Q: The site mixes greasy helical surfaces with polar loops, so a binder has to cover hydrocarbon without stranding charges. The target is a YbaB/EbfC family nucleoid-associated protein from Mycolicibacterium, possibly one domain of it, and the binder has 82 residues.

Target: MSGPWDAPDDQNHSELDALDRYRPEDDGFTGAQEPPEPVFSVTNSAGTVTVTAYLNGEVQQVRLSPSVVSLTERELADEISAVATCASEKARAAQYGLMSALFRMQGQDFGTIREVLELRLQLPTPEKAAASEAALIARV

Starting binder: SRRREEIREFLELFFPKFVEDLQRAVEEGDDEAVDRIIGLWNLFLAAYGREEVLEAIEEDPELREDYRAFRAAERRYLRRRR

Backbone model:
Amino acid sequence: MSGPWDAPDDQNHSELDALDRYRPEDDGFTGAQEPPEPVFSVTNSAGTVTVTAYLNGEVQQVRLSPSVVSLTERELADEISAVATCASEKARAAQYGLMSALFRMQGQDFGTIREVLELRLQLPTPEKAAASEAALIARV
Amino acid sequence: SRRREEIREFLELFFPKFVEDLQRAVEEGDDEAVDRIIGLWNLFLAAYGREEVLEAIEEDPELREDYRAFRAAERRYLRRRR
Repeated sequence: MSGPWDAPDDQNHSELDALDRYRPEDDGFTGAQEPPEPVFSVTNSAGTVTVTAYLNGEVQQVRLSPSVVSLTERELADEISAVATCASEKARAAQYGLMSALFRMQGQDFGTIREVLELRLQLPTPEKAAASEAALIARV
Repeated sequence: SRRREEIREFLELFFPKFVEDLQRAVEEGDDEAVDRIIGLWNLFLAAYGREEVLEAIEEDPELREDYRAFRAAERRYLRRRR
């Protein structure tokens, strides 16, 4: 059993903290586990710089190929900055998608969703992030 | 902090209904909806940081109550599968 009585047992604040640290692989449905932390990568057209960002836009990794030695320090710094901006924007646009899905599940209209996400939370749209990445790749 | 205020504002907009949807999905045995709801919640935690989100919830009595209900529904679902 446990169905109707689970709620009273779970109202304890100290149990709330403990449950957040527990992964129920042994007792639960695998789909209830925390998913792998999503990451988003952007690579410049030359393939010399790749930046990976977490969903919140923070940079996880900057990866340079050996061929970057053909760039001046200034060119390399500019390229890293441009790629990192795109990676962060791509990740934050994925946040837009996540929040849009949450609001759609609630039945909110699309105009309200855009106003909150773009104006209040200042998240880039997926379209903006795609355009930025395309512009990055088109650079020579 | 500005990040925690942002988290709290967002939670106030979606989370109460999210809990109701989870409870309904568990009661109705709609496993696909349960998985979708829990999956989206885990992505929200990853996006804003588990500790920051939980602290924002802890600071708000209404969000704490909603979160307890969410966790209770989640545990009920997991136990029912066995």

What can be said so far?

A: The starting binder has no reliable modelled position on the target. Every structure and binding verdict here is computed, not measured.

Q: Predict the consequence of the binder edits Glu9 to Asp and Ala72 to Gly for target engagement.

A: Probably no change. Neither version settles convincingly on the target, so there are no contacts to compare. The starting design remains the incumbent.

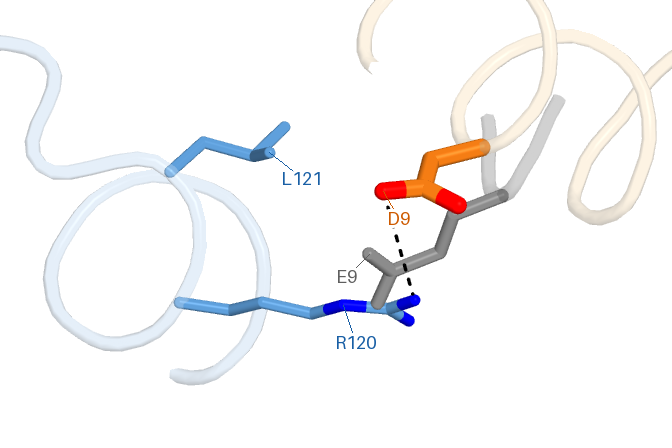
Glu9 to Asp near target Arg120 and Leu121, with the old side chain gray, the new one orange and target residues blue. In every panel, a dashed line is a polar contact in that particular model; the discussion ignores those that don't recur across predictions.

Q: Would Ala33 to Glu with Ile38 to Ala hurt the binder's grip?

A: No, the prediction improves, and both edits stay. A credible complex appears, with Ala38 in the binder's second helix against target Phe29 and Glu33 grazing target Met105. The smaller alanine may make room for that ring, though the edits cannot be separated.

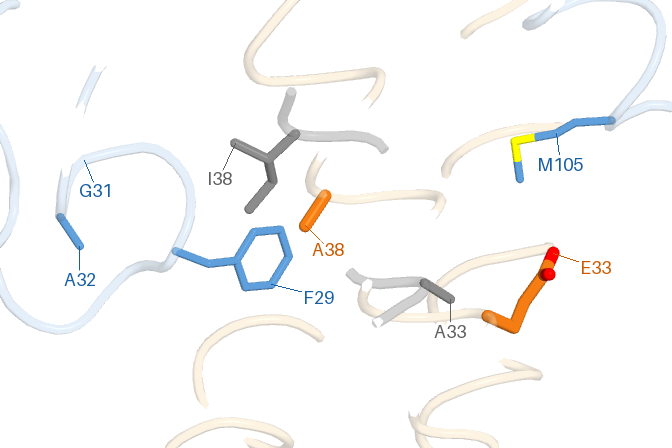
Ile38 to Ala and Ala33 to Glu, with target Phe29 and Met105.

Q: What do Arg50 to Val and Glu51 to Val do to binding?

A: They weaken predicted binding and are dropped. In the third helix, Arg50 only brushes target Thr30 and Gly31, and Glu51 has no lasting partner, yet the variant's placement becomes uncertain. Such faint contacts do not explain the loss.

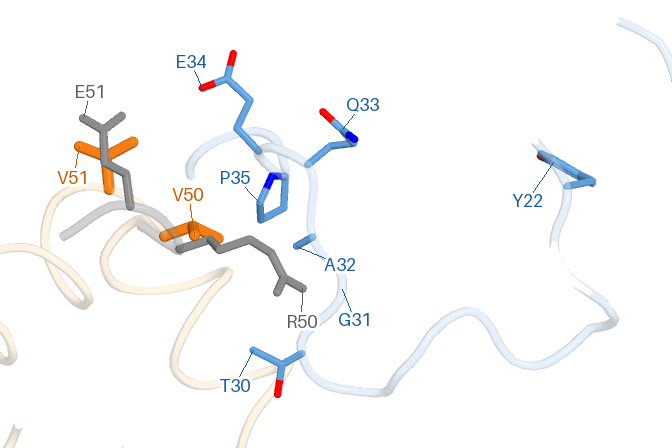
Arg50 to Val and Glu51 to Val beside the target loop from Thr30 to Pro35.

Q: Predict the consequence of Leu13 to Glu and Phe18 to Leu.

A: Probably weaker engagement, so neither stays. In the incumbent's first helix, Leu13 rests on target Phe103, and Phe18 on target Leu102 and Met105. The variant has no dependable placement, perhaps because it adds charge and removes a ring along a greasy surface.

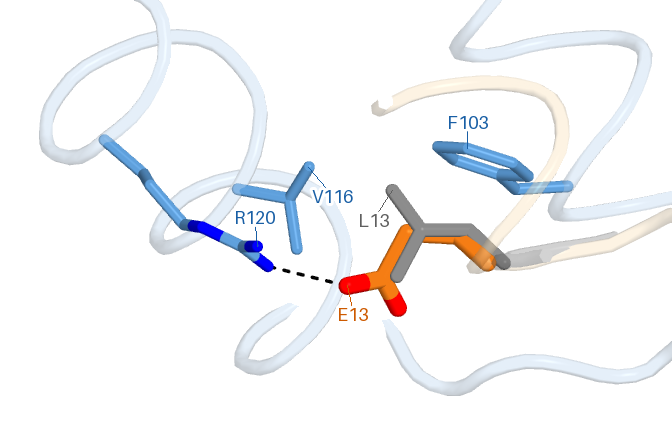
Leu13 to Glu, with target Phe103, Val116 and Arg120.

Q: Would Lys17 to Thr with Glu51 to Trp hurt the grip?

A: Yes, binding is expected to weaken, and the incumbent stands. Lys17 lies against target Gln106 and hydrogen-bonds to its backbone, while Glu51 holds nothing. The variant no longer docks convincingly, possibly because threonine lacks lysine's reach.

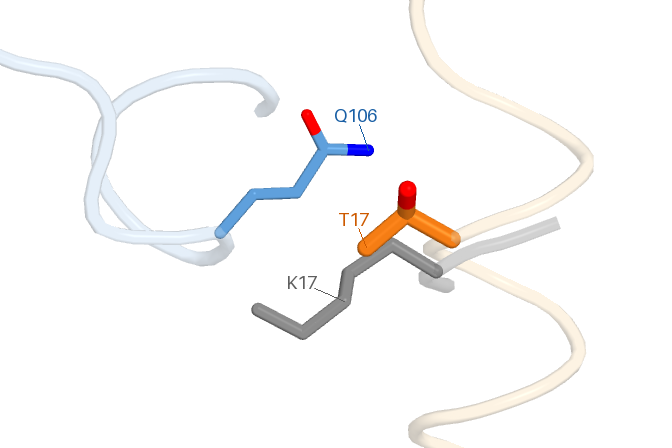
Lys17 to Thr beside target Gln106.

Q: What do Asp21 to Ile and Ile37 to Met do?

A: Nothing notable; predicted binding holds steady, and the incumbent stays. Asp21 skims target Met105 and Gln106, whereas Ile21 leans on Gln106. Position 37 meets target Met105 either way, exchanging one greasy side chain for another.

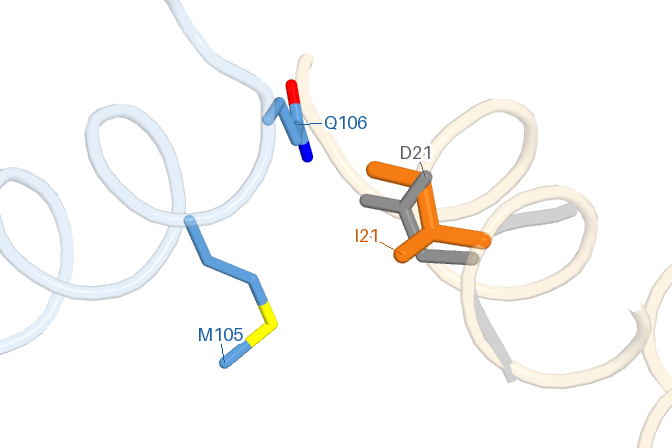
Asp21 to Ile near target Met105 and Gln106, with the old binder laid onto the new pose.

Q: Predict the consequence of Phe10 to Leu and Ile37 to Tyr.

A: Probably stronger engagement, and both carry forward. Leu10 keeps target Met99 and Leu121, and Tyr37 keeps target Met105, but the binder shifts. Its Glu6 now reaches target Leu121, its Glu9 forms a salt bridge with target Arg120, and its Ala47 replaces Tyr48 against target Gln95. The gain may come from this reseating.

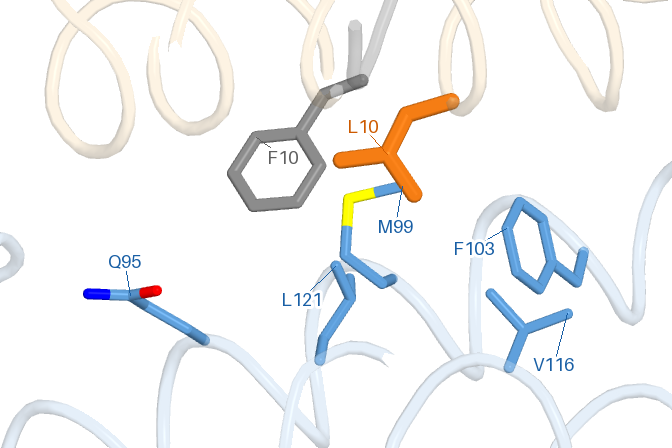
Phe10 to Leu among target Met99, Phe103 and Leu121.

Q: Would Glu9 to Asp with Leu40 to Met hurt the grip?

A: Yes, the model favors the incumbent. The shorter Asp9 loses the bridge to target Arg120. Met40 adds target Ala101 to Leu102 and Met105, but the binder moves, gaining some contacts while giving up those its Glu6 and Ala47 have just made.

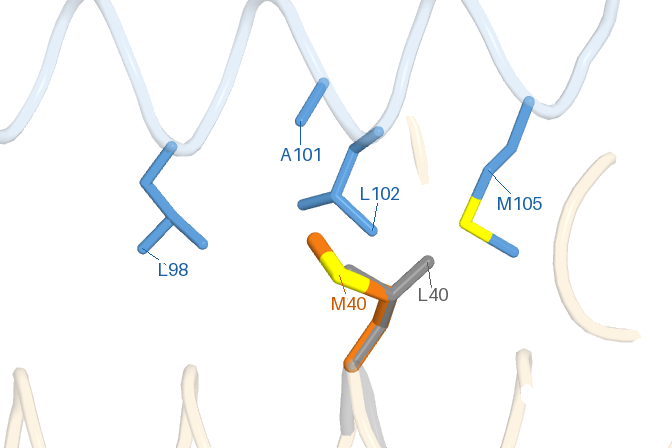
Leu40 to Met near target Ala101, Leu102 and Met105, with the old binder laid onto the new pose.

Q: What do Tyr37 to Glu and Ala38 to Trp do?

A: They weaken computed binding and are discarded. The two positions still touch target Met105 and Phe29, respectively, but a shift pulls binder Leu78 off target Gly28. A charge against methionine or bulk against Phe29 could be responsible.

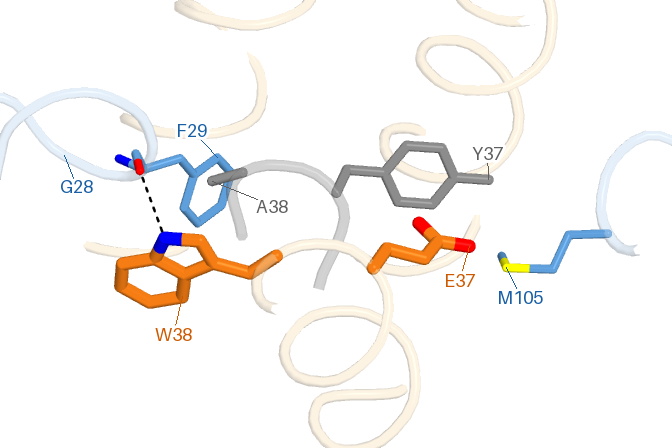
Ala38 to Trp and Tyr37 to Glu, with target Gly28, Phe29 and Met105.

Q: Predict the consequence of Glu6 to Met and Val34 to Gln.

A: Probably no change, so the incumbent remains. Met6 meets target Leu121 as glutamate does. Gln34 gives up valine's contact with target Phe29, and the shifted binder's Leu22, Tyr77 and Leu78 also leave that loop. The contacts do not explain why this costs so little.

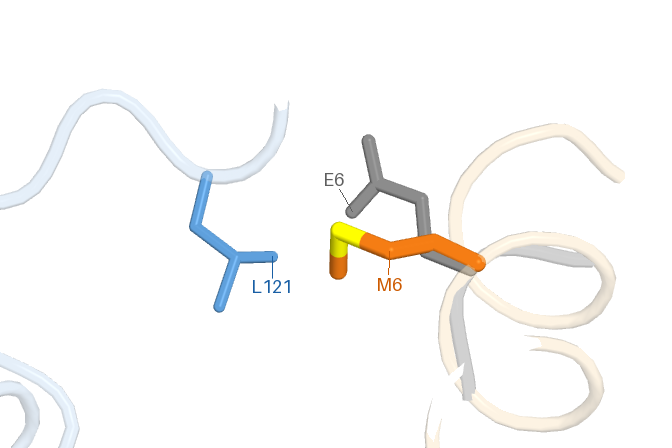
Glu6 to Met beside target Leu121, with the old binder laid onto the new pose.

Q: Would Lys17 to Ser with Glu74 to Tyr hurt the grip?

A: Yes, predicted binding weakens, and both are rejected. Ser17 still touches target Gln106. In the fourth helix, Tyr74 contacts target Asp27 and Phe29 but loses glutamate's hydrogen bond to the Phe29 backbone. Binder Leu22, Val34 and Ala38 all come away from Phe29, suggesting a disturbed pocket.

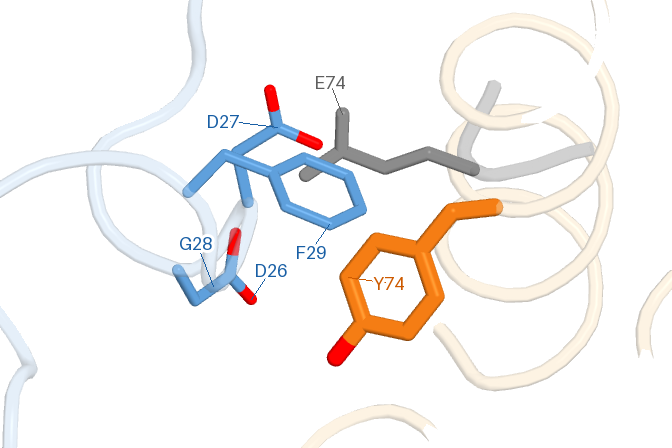
Glu74 to Tyr near target Asp27, Gly28 and Phe29, with the old binder laid onto the new pose.

Q: What do Glu9 to Leu and Gly39 to Tyr do?

A: They strengthen predicted binding, and this becomes the incumbent. Leu9 trades the salt bridge for packing against target Arg120, whose long side chain offers hydrocarbon as well as charge. Position 39 has no persistent partner either way, though replacing glycine may steady the helix. The binder shifts, bringing its Asn42 onto target Pro35.

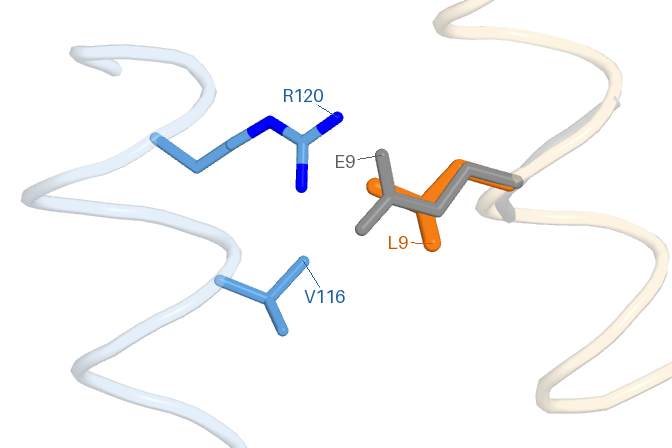
Glu9 to Leu near target Val116 and Arg120, with the old binder laid onto the new pose.

Q: Predict the consequence of Asp35 to Tyr and Leu78 to Phe.

A: Probably much weaker engagement, so neither stays. Previously unpartnered, position 35 reaches target Pro24, and Phe78 spreads from target Gly28 across the neighbouring loop. But the shift puts binder Glu32 near the like-charged target Asp20 and breaks contacts with target Phe103, Leu55 and Met99. The loop seems to gain at the expense of greasy packing elsewhere.

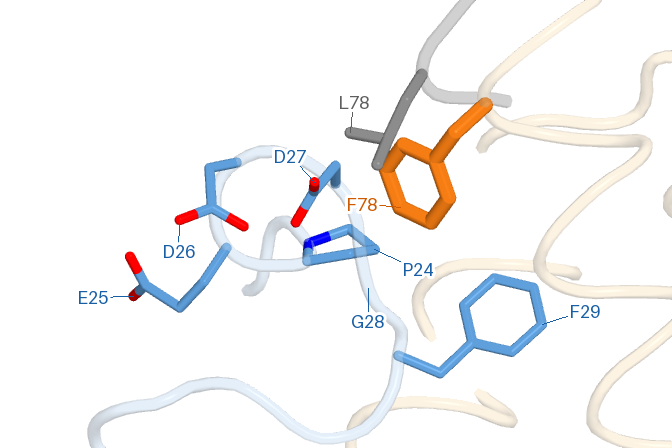
Leu78 to Phe along the target loop from Pro24 to Phe29.

Q: Would Leu13 to His with Trp41 to Tyr hurt the grip?

A: Yes, severely in the prediction, and both are dropped. His13 keeps target Phe103 and Val116 and adds a backbone hydrogen bond to target Gln108. Position 41 goes from grazing target Thr30 to resting on Phe29. Despite further new hydrogen bonds, the displaced binder loses its packing on target Leu55 and Gln95.

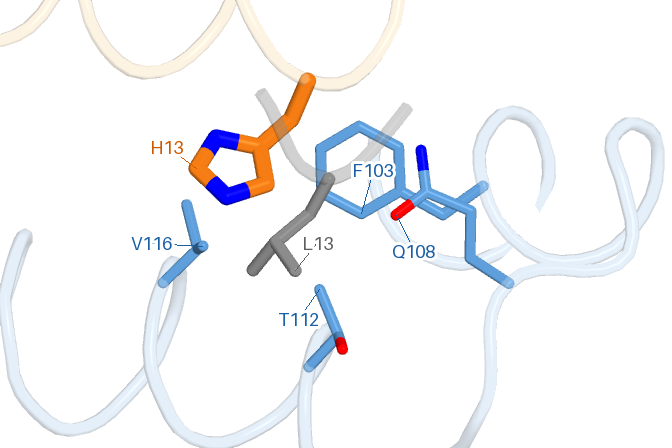
Leu13 to His among target Phe103, Gln108 and Val116.

Q: What do Leu13 to Tyr and Leu22 to Phe do?

A: They sharply weaken modelled binding and are rejected. Tyr13 adds target Thr112 to Phe103 and Val116, and position 22 stays on target Phe29. The binder moves, and its Tyr48 leaves target Met99. A ring at 13 may prop the helix away, although neither ring is tested alone.

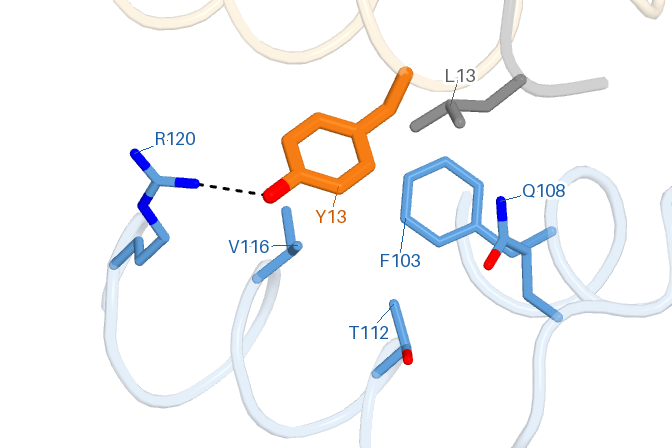
Leu13 to Tyr among target Phe103, Thr112 and Val116.

Q: Predict the consequence of Leu13 to Gly and Tyr48 to Phe.

A: Probably stronger engagement, and both are kept. Gly13 gives up leucine's packing and makes a backbone hydrogen bond to target Gln108. His13 makes that bond too, so the lack of bulk may matter more. Phe48, without the hydroxyl, holds target Met99 and adds Gln95. As the binder shifts, its Leu9 gains target Val116, its Leu10 leaves target Phe103, and its Leu43 trades target Leu55 for Pro35.

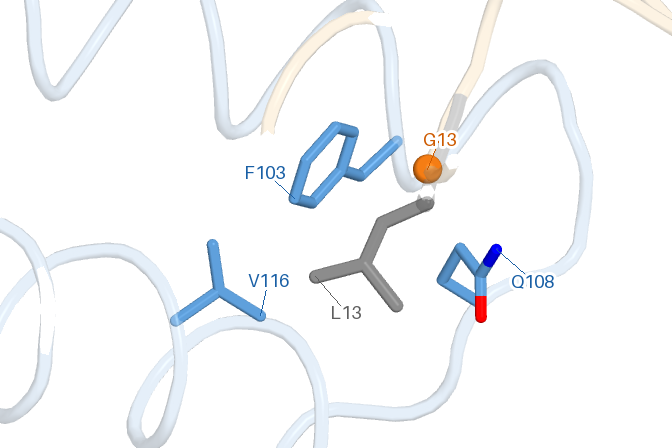
Leu13 to Gly, with target Phe103, Gln108 and Val116.

Q: Would Phe48 to Asn with Arg75 to Thr hurt the grip?

A: Yes, weaker binding is expected, and the incumbent stays. Asn48 loses target Gln95 and Met99, Thr75 loses arginine's faint touch on target Trp5, and binder Leu43 leaves target Pro35. Replacing the greasy ring with a short amide is the likelier cause.

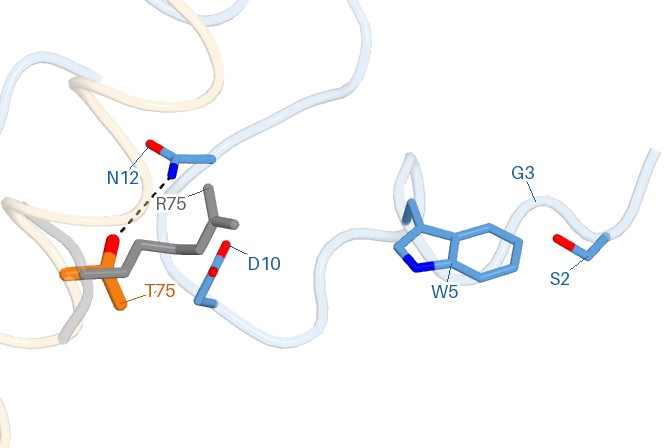
Arg75 to Thr near target Trp5, Asp10 and Asn12.

Q: Which design comes out best overall?

A: The one from the Gly13 and Phe48 round, which also carries Leu9, Leu10, Glu33, Tyr37, Ala38 and Tyr39. It has a confidently modelled interface and far better predicted binding than the start.

Final binder: SRRREEIRLLLEGFFPKFVEDLQRAVEEGDDEEVDRYAYLWNLFLAAFGREEVLEAIEEDPELREDYRAFRAAERRYLRRRR

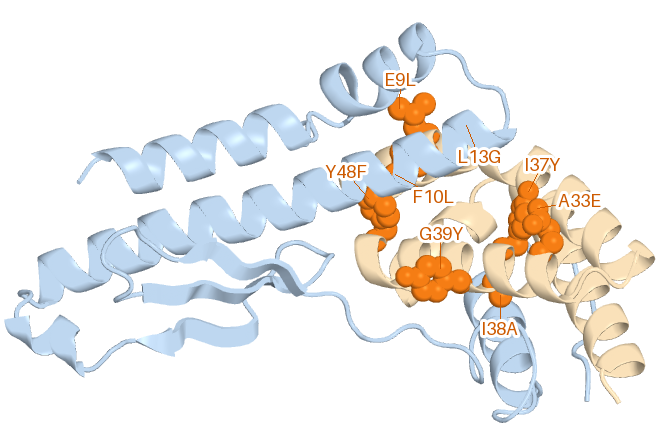
The whole final complex, with the target pale blue, the binder pale orange and side chains that differ from the start as orange spheres.

Q: What does this target want from a binder?

A: The predictions favor hydrophobic cover for the target's helices, from Leu98 to Met105 and around Val116 and Leu121. The binder supplies it through Leu9, Leu10, Phe14, Phe18, Tyr37, Leu40, Leu43, Phe44 and Phe48, with tiny Gly13 beside target Gln108 and long Lys17 against target Gln106.

They also favor a pocket for target Phe29, built from binder Leu22, Val34, Phe70, Tyr77 and a small Ala38. Binder Asn42 and Glu74 hydrogen-bond to that loop's backbone, while binder Arg50, Arg71 and Glu74 pair with target Glu34, Asp20 and Arg23, respectively.

Since edits come in pairs, the cautions are inferences. The predictions disfavor rings at binder position 13, charge at 13 or 37, extra bulk at 38 or 78, a shorter residue at 17, a short polar one at 48, and losing Glu74. Added contacts do not reliably help when the binder shifts to make them.